Q: What are the target and the starting design, and how do they sit together?

A: The target is a DUF6318 domain-containing protein from Jiangella asiatica, possibly just one domain of it: MMTLVGCADEPAETSTSTANTGSAEPTSDDDGEPTTAPAEAGEDSEAGAEAFVRYYLEALSDGYNHLAVGEIRAHALEACVTCHEWADAYAGTMEQGGTIVSGDATWRVGEIVVSSYEAGANAEVSASVTIGEHTFTESATATPVARPEVTFHFEFVVVRQDDSWAVEEMAESQM

The starting design is a 64-residue minibinder: DEELERVLDRLRERLGMLFRAIDRPGFYVILAATSEDDFDNPIYAFRYNKRSGKLSFVPTSVAR

In silico complex, binder last:
Amino acid sequence: MMTLVGCADEPAETSTSTANTGSAEPTSDDDGEPTTAPAEAGEDSEAGAEAFVRYYLEALSDGYNHLAVGEIRAHALEACVTCHEWADAYAGTMEQGGTIVSGDATWRVGEIVVSSYEAGANAEVSASVTIGEHTFTESATATPVARPEVTFHFEFVVVRQDDSWAVEEMAESQM
Amino acid sequence: DEELERVLDRLRERLGMLFRAIDRPGFYVILAATSEDDFDNPIYAFRYNKRSGKLSFVPTSVAR
């Protein structure tokens, strides 16, 4: 007595590649999302210098929001006093239990312009950065400080170091 | 210092905030606030190098 007909249908979850030609499947190994600087940020070119500065600003933003300092220090020369002051401040804030309390403190990178480039040597790069309105505490017991949205205008000097770039100077444009 | 006052005026115009400078050896620390009562807890800080005239965006902890 055959009263049961198994549905031999596989579950159709592999219904196929959605055949979007842009692959929807995450590829395994090394084809996934980058977890570090884009490869182009190490290239000795104007585009490489721009990519490196964008990456460094993202590292500063990440340090600002999550108090991480390793990338900020690793990609700056000892001569970049301001670079290390930011890293030291983030580390100190972490030690005191401070944090971003509310708002959007992500650094939004605007236009980046390479104003000078010399292969094998250095580049000068300007960038605008907008930091949104947020509230910040420097310690676990400090009164939170409200910070309005502002735009800063950075001027970087970056130099070739060990087949990559490093920040030699980070200044604020007075324009 | 006339150069410092020009820098402060430019910052006031750009950022729409109040500014106060603290004299240090070799540089000024410039503090930003939204009211006169807030300079004990500034919202932004800059360093102005007296020799080079360069302005740097720095953590407010530099003021301490």
């Amino acid at each position: 007595m055959m009263t049961l007909v198994g549905c031999a249908d596989e579950p159709a979850e592999t219904s196929t590649s959605t055949a979007n030609t842009g692959s929807a499947e995450p590829t395994s190994d090394d084809d996934g999302e980058p977890t570090t600087a884009p490869a182009e940020a190490g290239e000795d070119s104007e585009a490489g210098a721009e990519a490196f500065v964008r990456y460094y600003l993202e590292a500063l933003s990440d340090g600002y929001n999550h108090l991480a300092v390793g990338e900020i220090r690793a990609h700056a020369l000892e001569a970049c006093v301001t670079c290390h002051e930011w890293a030291d401040a983030y580390a100190g804030t972490m030690e005191q239990g401070g944090t971003i309390v509310s708002g959007d403190a992500t650094w939004r990178v605007g236009e980046i312009v390479v104003s000078s480039y010399e292969a094998g040597a250095n580049a000068e790069v300007s960038a605008s950065v907008t930091i949104g309105e947020h509230t910040f505490t420097e310690s676990a017991t400090a009164t939170p400080v409200a910070r309005p949205e502002v735009t800063f205008h950075f001027e970087f000097v970056v130099v070739r170091q060990d087949d990559s770039w490093a920040v030699e100077e980070m200044a604020e444009s007075q324009m | 210092d006339e150069e410092l006052e020009r820098v402060l005026d430019r910052l006031r115009e750009r950022l729409g905030m109040l500014f106060r400078a603290i004299d240090r050896p070799g540089f000024y620390v410039i503090l930003a606030a939204t009211s006169e009562d807030d300079f004990d807890n500034p919202i932004y800080a800059f360093r102005y190098n007296k020799r080079s005239g360069k302005l740097s965006f720095v953590p407010t902890s530099v003021a301490r």

Every structure here is computed, as is every verdict on whether a change strengthens, weakens or maintains binding; nothing is measured. Residues numbered up to 64 are the binder's, and all higher numbers are the target's.

The binder's third and fourth strands lay Tyr44, Phe46 and Phe57 against target Phe152 and its surroundings, while the backbone of Leu55 pairs with that of Glu172. Arg14, Arg47, Lys54 and Arg64 form salt bridges with Glu172, Glu85, Glu169 and Glu138, respectively.

Q: Leu15, in the binder's first helix, only grazes Thr151. What does L15F do?

A: The modelled interface improves greatly. Phe15 rests against Val150 and Phe152, so the larger ring probably reaches a hydrophobic surface that leucine leaves partly uncovered. This mutant becomes the parent sequence, the best design so far and the basis for further changes.

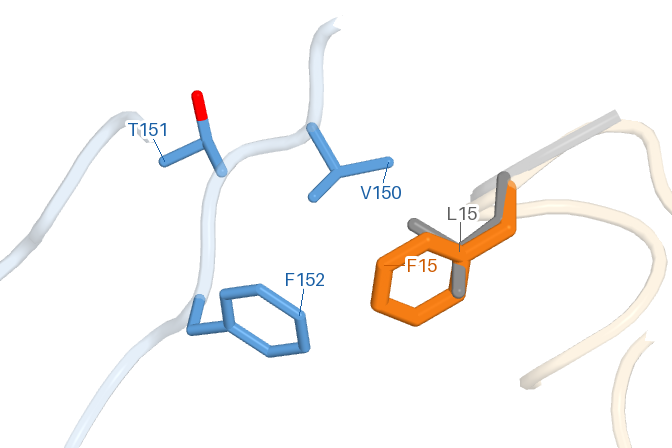
L15F beside target Val150, Thr151 and Phe152, with the old side chain gray, the new one orange and target residues blue. Throughout, dashed lines are the polar contacts of just the one model drawn; the text goes by what most predictions agree on, which may be fewer bonds.

Q: Arg64, the binder's C-terminal residue, makes a salt bridge with Glu138. What about R64G?

A: The predicted effect is strongly negative, and the mutant cannot be placed on the target with confidence. Glycine has no side chain to offer Glu138, which suggests that a polar link there helps secure the binder's tail. Arg64 stays.

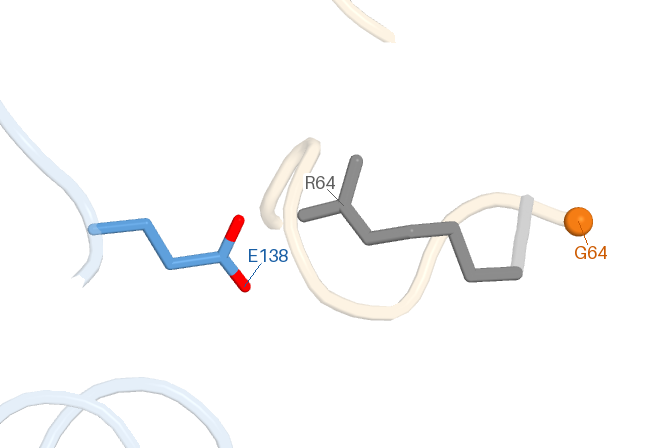
R64G overlaid on the parent's pose, near target Glu138.

Q: Phe57, in the fourth strand, lies against Trp86, Phe152 and Phe154, and its backbone hydrogen-bonds to Trp86. How does F57L fare?

A: The modelled interface is about as good as before. Leucine keeps the hydrogen bond and the same packing partners, so a sizeable hydrophobic side chain seems to suffice without being aromatic. With nothing gained, the parent sequence keeps Phe57.

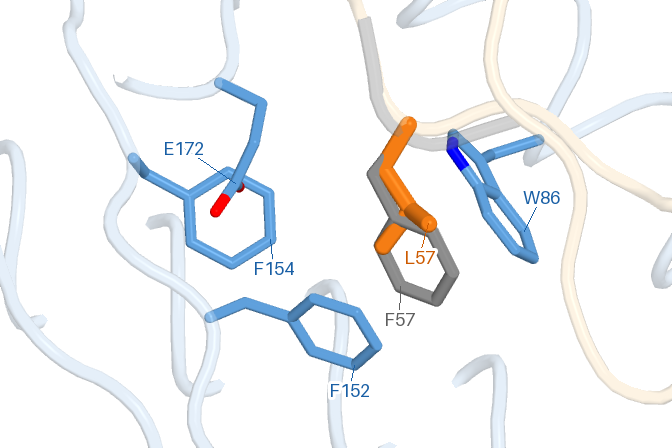
F57L among target Trp86, Phe152, Phe154 and Glu172.

Q: Phe15 now covers Val150 and Phe152. What happens with F15V?

A: This change is expected to hurt badly, and no reliable binding arrangement emerges. Valine is hydrophobic but probably too short to reach those residues, and its branching near the backbone also suits a helix less well. Phenylalanine remains.

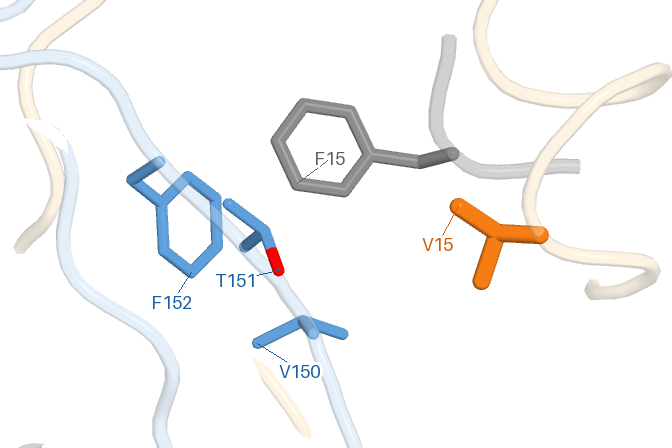
F15V next to target Val150, Thr151 and Phe152.

Q: Val62, in the binder's tail loop, has only slight contact with Glu85. Does V62L make a difference?

A: The predicted effect is neutral. Leucine packs more fully against Glu85, but a nonpolar group may have little to gain from a charged neighbour. The change is not carried forward.

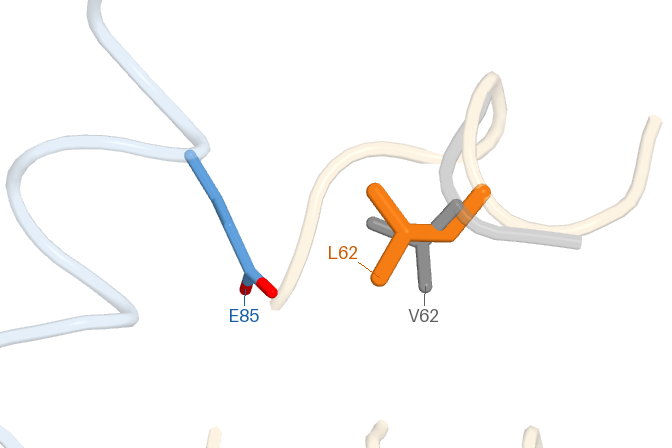
V62L alongside target Glu85.

Q: In the parent sequence, helix residue Arg14 hydrogen-bonds to the backbones of Thr151 and Ser173, leans on His153 and forms a salt bridge with Glu172. What comes of R14V?

A: The modelled interface deteriorates sharply, leaving the binder's position uncertain. A short nonpolar side chain can supply neither the charge nor the hydrogen bonds, which is the likely cause. Arg14 is retained.

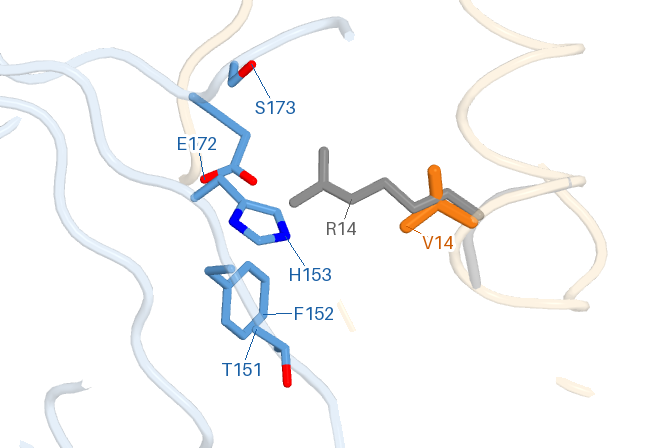
R14V overlaid on the parent's pose, with target Thr151, His153, Glu172 and Ser173.

Q: And R14K, at that same arginine between Thr151, His153, Glu172 and Ser173?

A: It is expected to hurt a great deal, so it is dropped. Lysine keeps the salt bridge, the bond to Ser173 and the packing on His153, and even adds a hydrogen bond to His153, but it loses the Thr151 backbone. Positive charge alone appears insufficient. Arginine's broad guanidinium group may be needed to span both backbone sites at once.

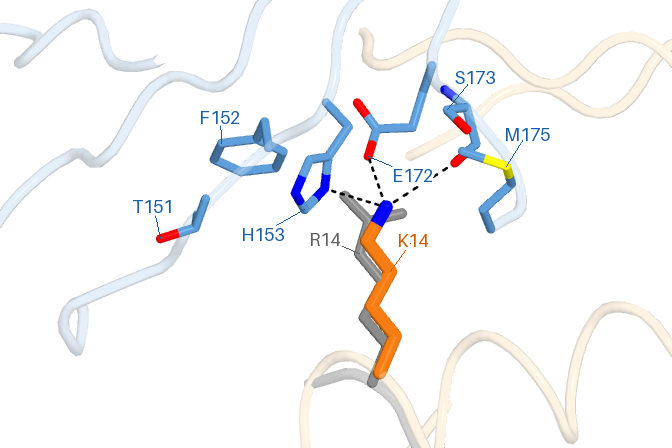
R14K among target Thr151, His153, Glu172 and Ser173.

Q: Phe46, in the third strand, sits against Phe152 and Glu172. What is predicted for F46Q?

A: The effect is strongly negative, with no trustworthy model of the complex. Glutamine replaces a flat hydrophobic ring with a flexible polar group, which probably makes a poor partner for Phe152. The parent sequence is unchanged.

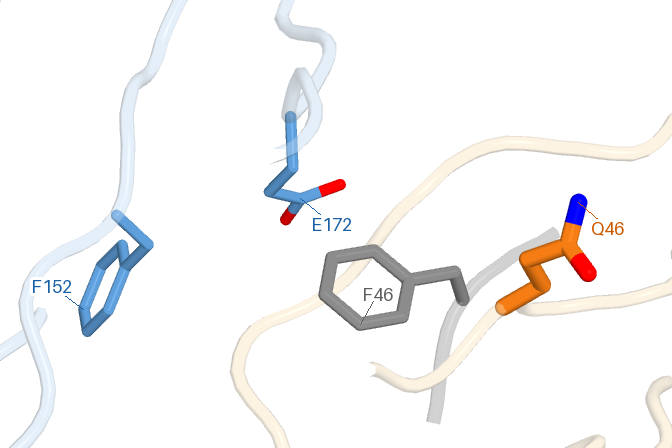
F46Q near target Phe152 and Glu172.

Q: Ser56, in the fourth strand, brushes Thr82, Met170, Ala171 and Glu172. How about S56N?

A: The modelled interface neither improves nor deteriorates appreciably. Asparagine makes hydrogen bonds to Thr82 and the Met170 backbone, but these may simply replace bonds that the same groups would make with water. Ser56 stays.

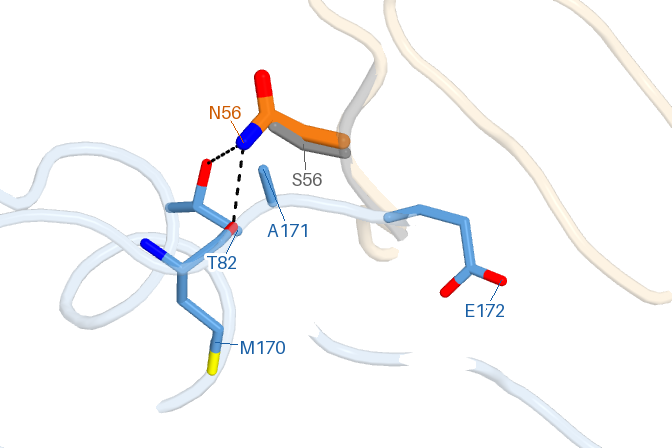
S56N surrounded by target Thr82, Met170, Ala171 and Glu172.

Q: From the third strand, Arg47 reaches a target helix, hydrogen-bonding to Thr82 and forming a salt bridge with Glu85. What does R47L bring?

A: A large deterioration of the modelled interface, so it is set aside. Leucine makes neither bond and just skims Val81. Although Ser56 picks up a hydrogen bond to Thr82, Arg14 loses its bond to Ser173, Ile43 leaves Pro148 and Tyr44 leaves Arg147. Those wider losses suggest that Arg47 helps hold the whole binder in position.

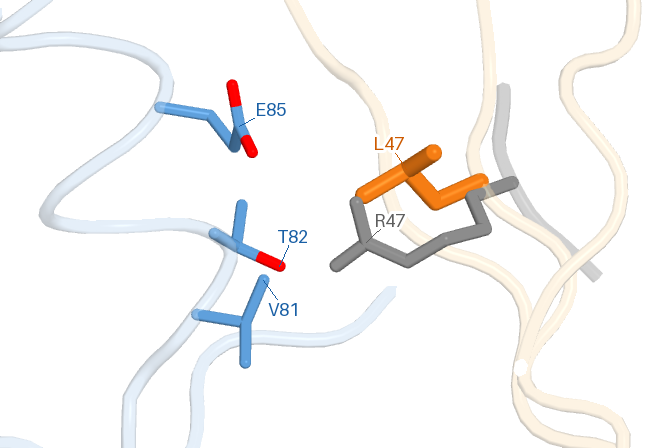
R47L facing target Val81, Thr82 and Glu85.

Q: Ser61, in the tail loop, lightly touches Ala89 and Glu138. Where does S61M lead?

A: The predicted effect is heavily negative, and the binder has no dependable placement. Serine's faint contacts do not explain this. Methionine may be too bulky for the space, or may disturb the loop's shape. It is not adopted.

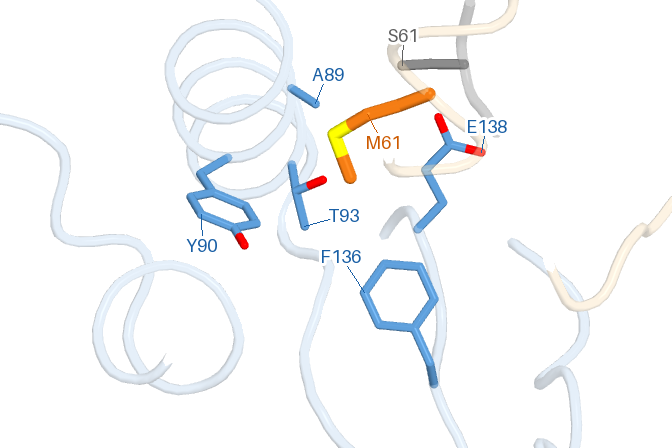
S61M overlaid on the parent's pose, near target Ala89, Tyr90, Thr93, Phe136 and Glu138.

Q: Back at Arg47, the partner of Thr82 and Glu85, what does R47Q do?

A: The modelled interface deteriorates severely, and how the mutant would sit is unclear. Glutamine can donate hydrogen bonds, but it is shorter and uncharged. Taken with the leucine result, this suggests that the site needs arginine's reach, its charge or both. Arg47 remains.

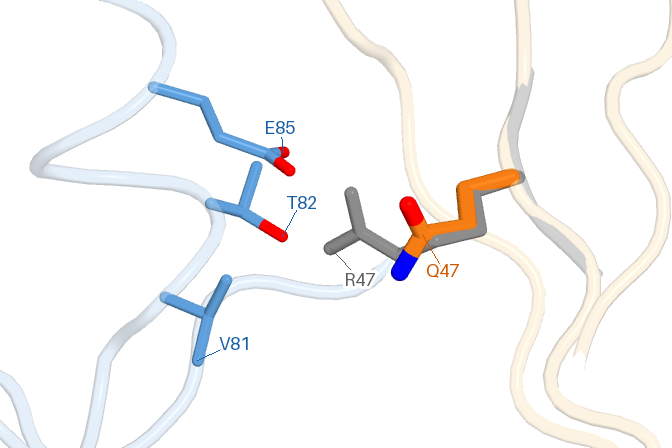
R47Q overlaid on the parent's pose, with target Val81, Thr82 and Glu85.

Q: What about F57Q, replacing the ring that meets Trp86, Phe152 and Phe154?

A: That is expected to hurt considerably, and Phe57 is kept. Glutamine retains the backbone bond and still touches Trp86 and Phe152, but not Phe154. Elsewhere, Val62 settles against Glu85, while Ile43 loses its backbone bond to Arg147 and its contact with Pro148, and Tyr44 comes away from Arg147. Since leucine is tolerated here, the likely problem is putting a polar amide among aromatic rings.

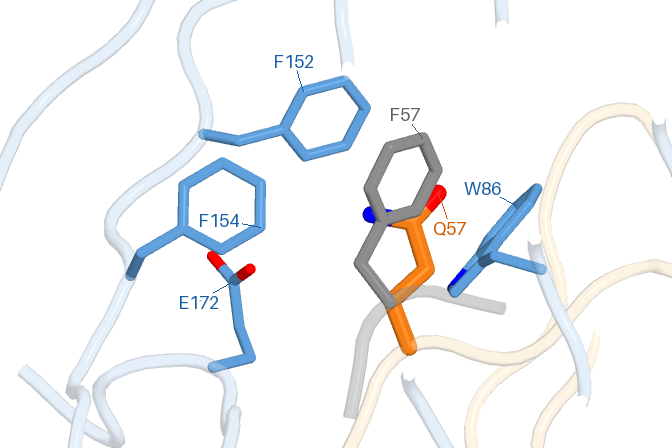
F57Q among target Trp86, Phe152, Phe154 and Glu172.

Q: And F46Y, at the phenylalanine resting on Phe152 and Glu172?

A: The predicted effect is very negative, and no convincing complex results. Tyrosine adds only a hydroxyl, which may find no room or be buried without a partner, though no contacts are available to confirm that. As with glutamine, added polarity seems unwelcome here, and Phe46 stays.

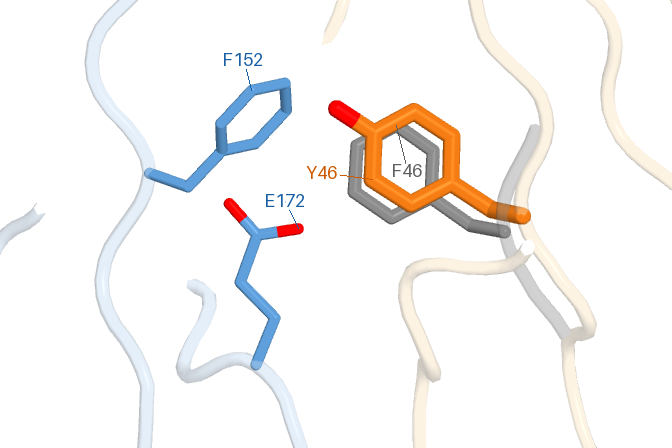
F46Y beside target Phe152 and Glu172.

Q: Arg14 links Glu172, His153 and the backbones of Thr151 and Ser173. How does R14E turn out?

A: The modelled interface deteriorates drastically, and the binder's placement becomes unreliable. Glutamate would probably repel Glu172, and it cannot donate hydrogen bonds to backbone carbonyls. Arginine is kept, well ahead of valine, lysine and glutamate alike.

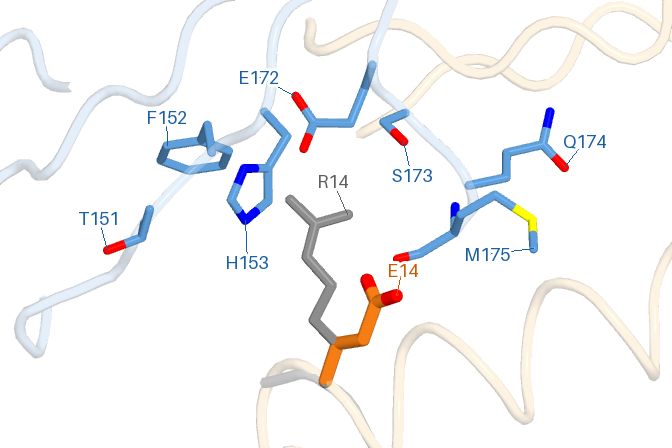
R14E overlaid on the parent's pose, near target Thr151, His153, Glu172, Ser173 and Gln174.

Q: Leu55, in the fourth strand, pairs backbone to backbone with Glu172 and packs against Glu172 and Gln174. What follows from L55M?

A: It is expected neither to help nor to hurt. Methionine gives up the packing on Glu172 but keeps the Gln174 contact and the backbone pairing, which may matter more than the exact side chain. The parent sequence retains leucine.

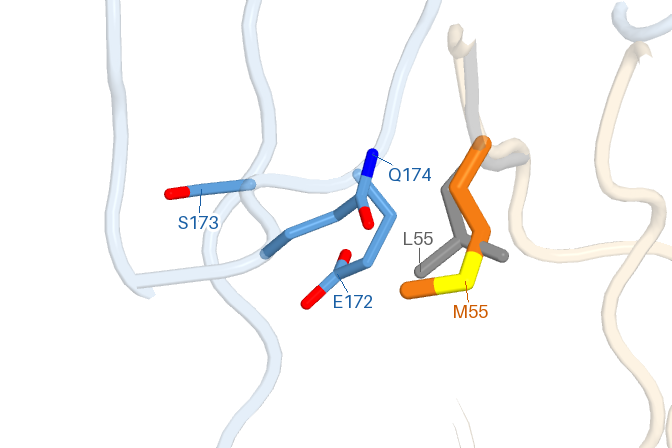
L55M along target Glu172, Ser173 and Gln174.

Q: Ile43, in the third strand, touches Arg147 and Pro148, and its backbone hydrogen-bonds to Arg147. What is the verdict on I43A?

A: This change is expected to help. Alanine keeps both interactions with Arg147 and gives up Pro148. Meanwhile, binder Thr34 now packs against Pro148, and binder Asn41 meets Val145 and hydrogen-bonds to the Thr143 backbone. Removing bulk apparently lets the neighbouring binder loop settle closer to the target. This mutant is the new parent sequence.

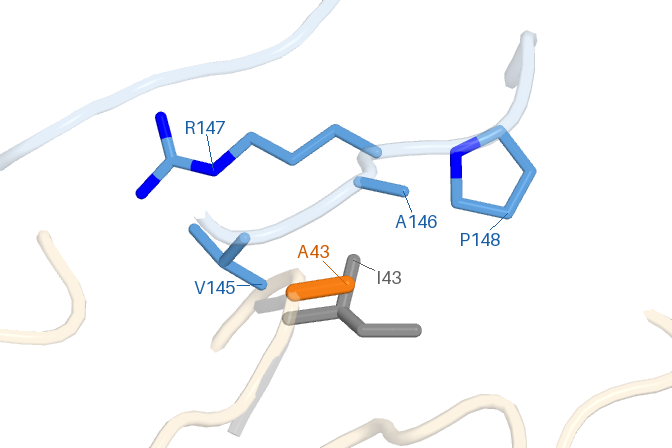
I43A next to target Val145, Ala146, Arg147 and Pro148.

Q: In this parent sequence, Arg64 still forms its salt bridge with Glu138. What does R64H do?

A: The modelled interface holds roughly steady. Histidine hydrogen-bonds to Glu138 in place of the salt bridge. Set beside the glycine result, this suggests that the site needs a side chain able to bond with Glu138, though not necessarily a full positive charge. Arg64 is carried on.

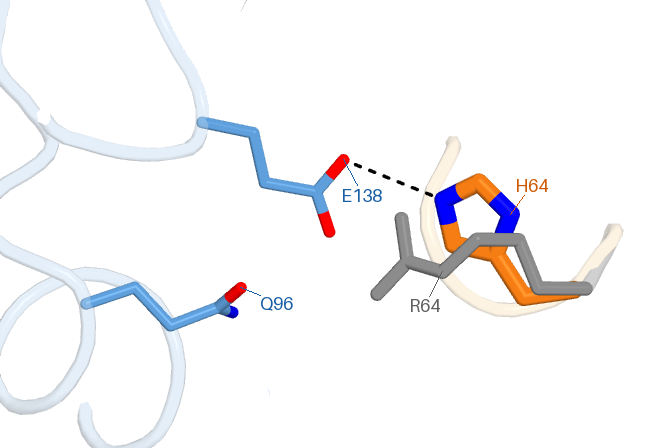
R64H near target Gln96 and Glu138.

Q: Val58, in the loop just after the fourth strand, makes glancing contact with Thr82, Glu85 and Trp86. How does V58F fare?

A: The predicted effect is strongly negative, so valine stays. The ring only grazes Glu85. Val62 gains contact with Ala89, but Thr34 leaves Pro148, Ala43 no longer packs on Arg147, and Arg47 loses its bond to Thr82. The extra bulk seems to shift the binder without finding a useful surface of its own.

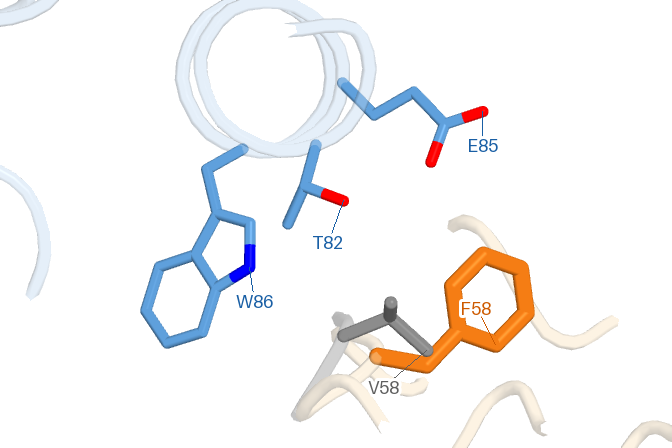
V58F facing target Thr82, Glu85 and Trp86.

Q: Which design comes out best overall?

A: The one carrying L15F and I43A. Its interface is modelled with confidence, and it is predicted to bind far better than the starting design.

Its sequence is: DEELERVLDRLRERFGMLFRAIDRPGFYVILAATSEDDFDNPAYAFRYNKRSGKLSFVPTSVAR

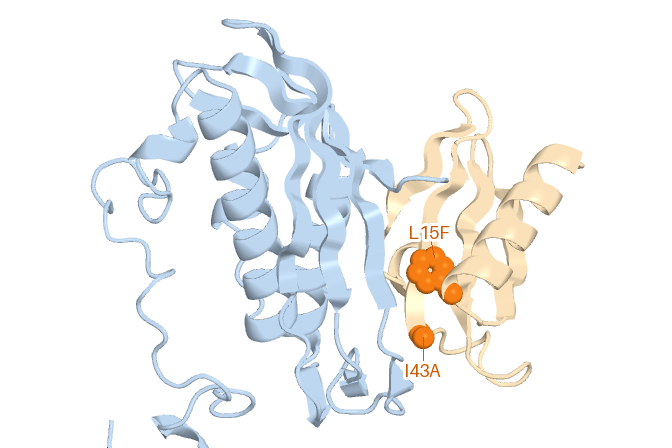
The whole final complex, with the target pale blue, the binder pale orange and the side chains that differ from the start as orange spheres.

Q: What does this target want from a binder?

A: The predictions favor a hydrophobic core around target Val150, Phe152, Phe154 and Trp86. Binder position 15 does best with a large ring, 46 with phenylalanine, and 57 with phenylalanine or leucine. Tyr44 also lies on this surface, though no mutant tests it.

Around that core, they favor partners for the target's glutamates: arginine at 14 for Glu172 and the nearby backbone, arginine at 47 for Glu85 and Thr82, and arginine or histidine at 64 for Glu138. Backbone hydrogen bonds from positions 43, 55 and 57 complete the fit, and a small side chain at 43 appears to let the adjacent loop join in. Positions 55, 56 and 62 accept similar residues with no predicted gain.

The changes to avoid, by these predictions, are polar groups at 46 or 57, a short side chain at 15, replacing arginine at 14 or 47 (even with lysine at 14), removing the side chain at 64, and adding bulk at 58 or 61, where light contact need not mean spare room.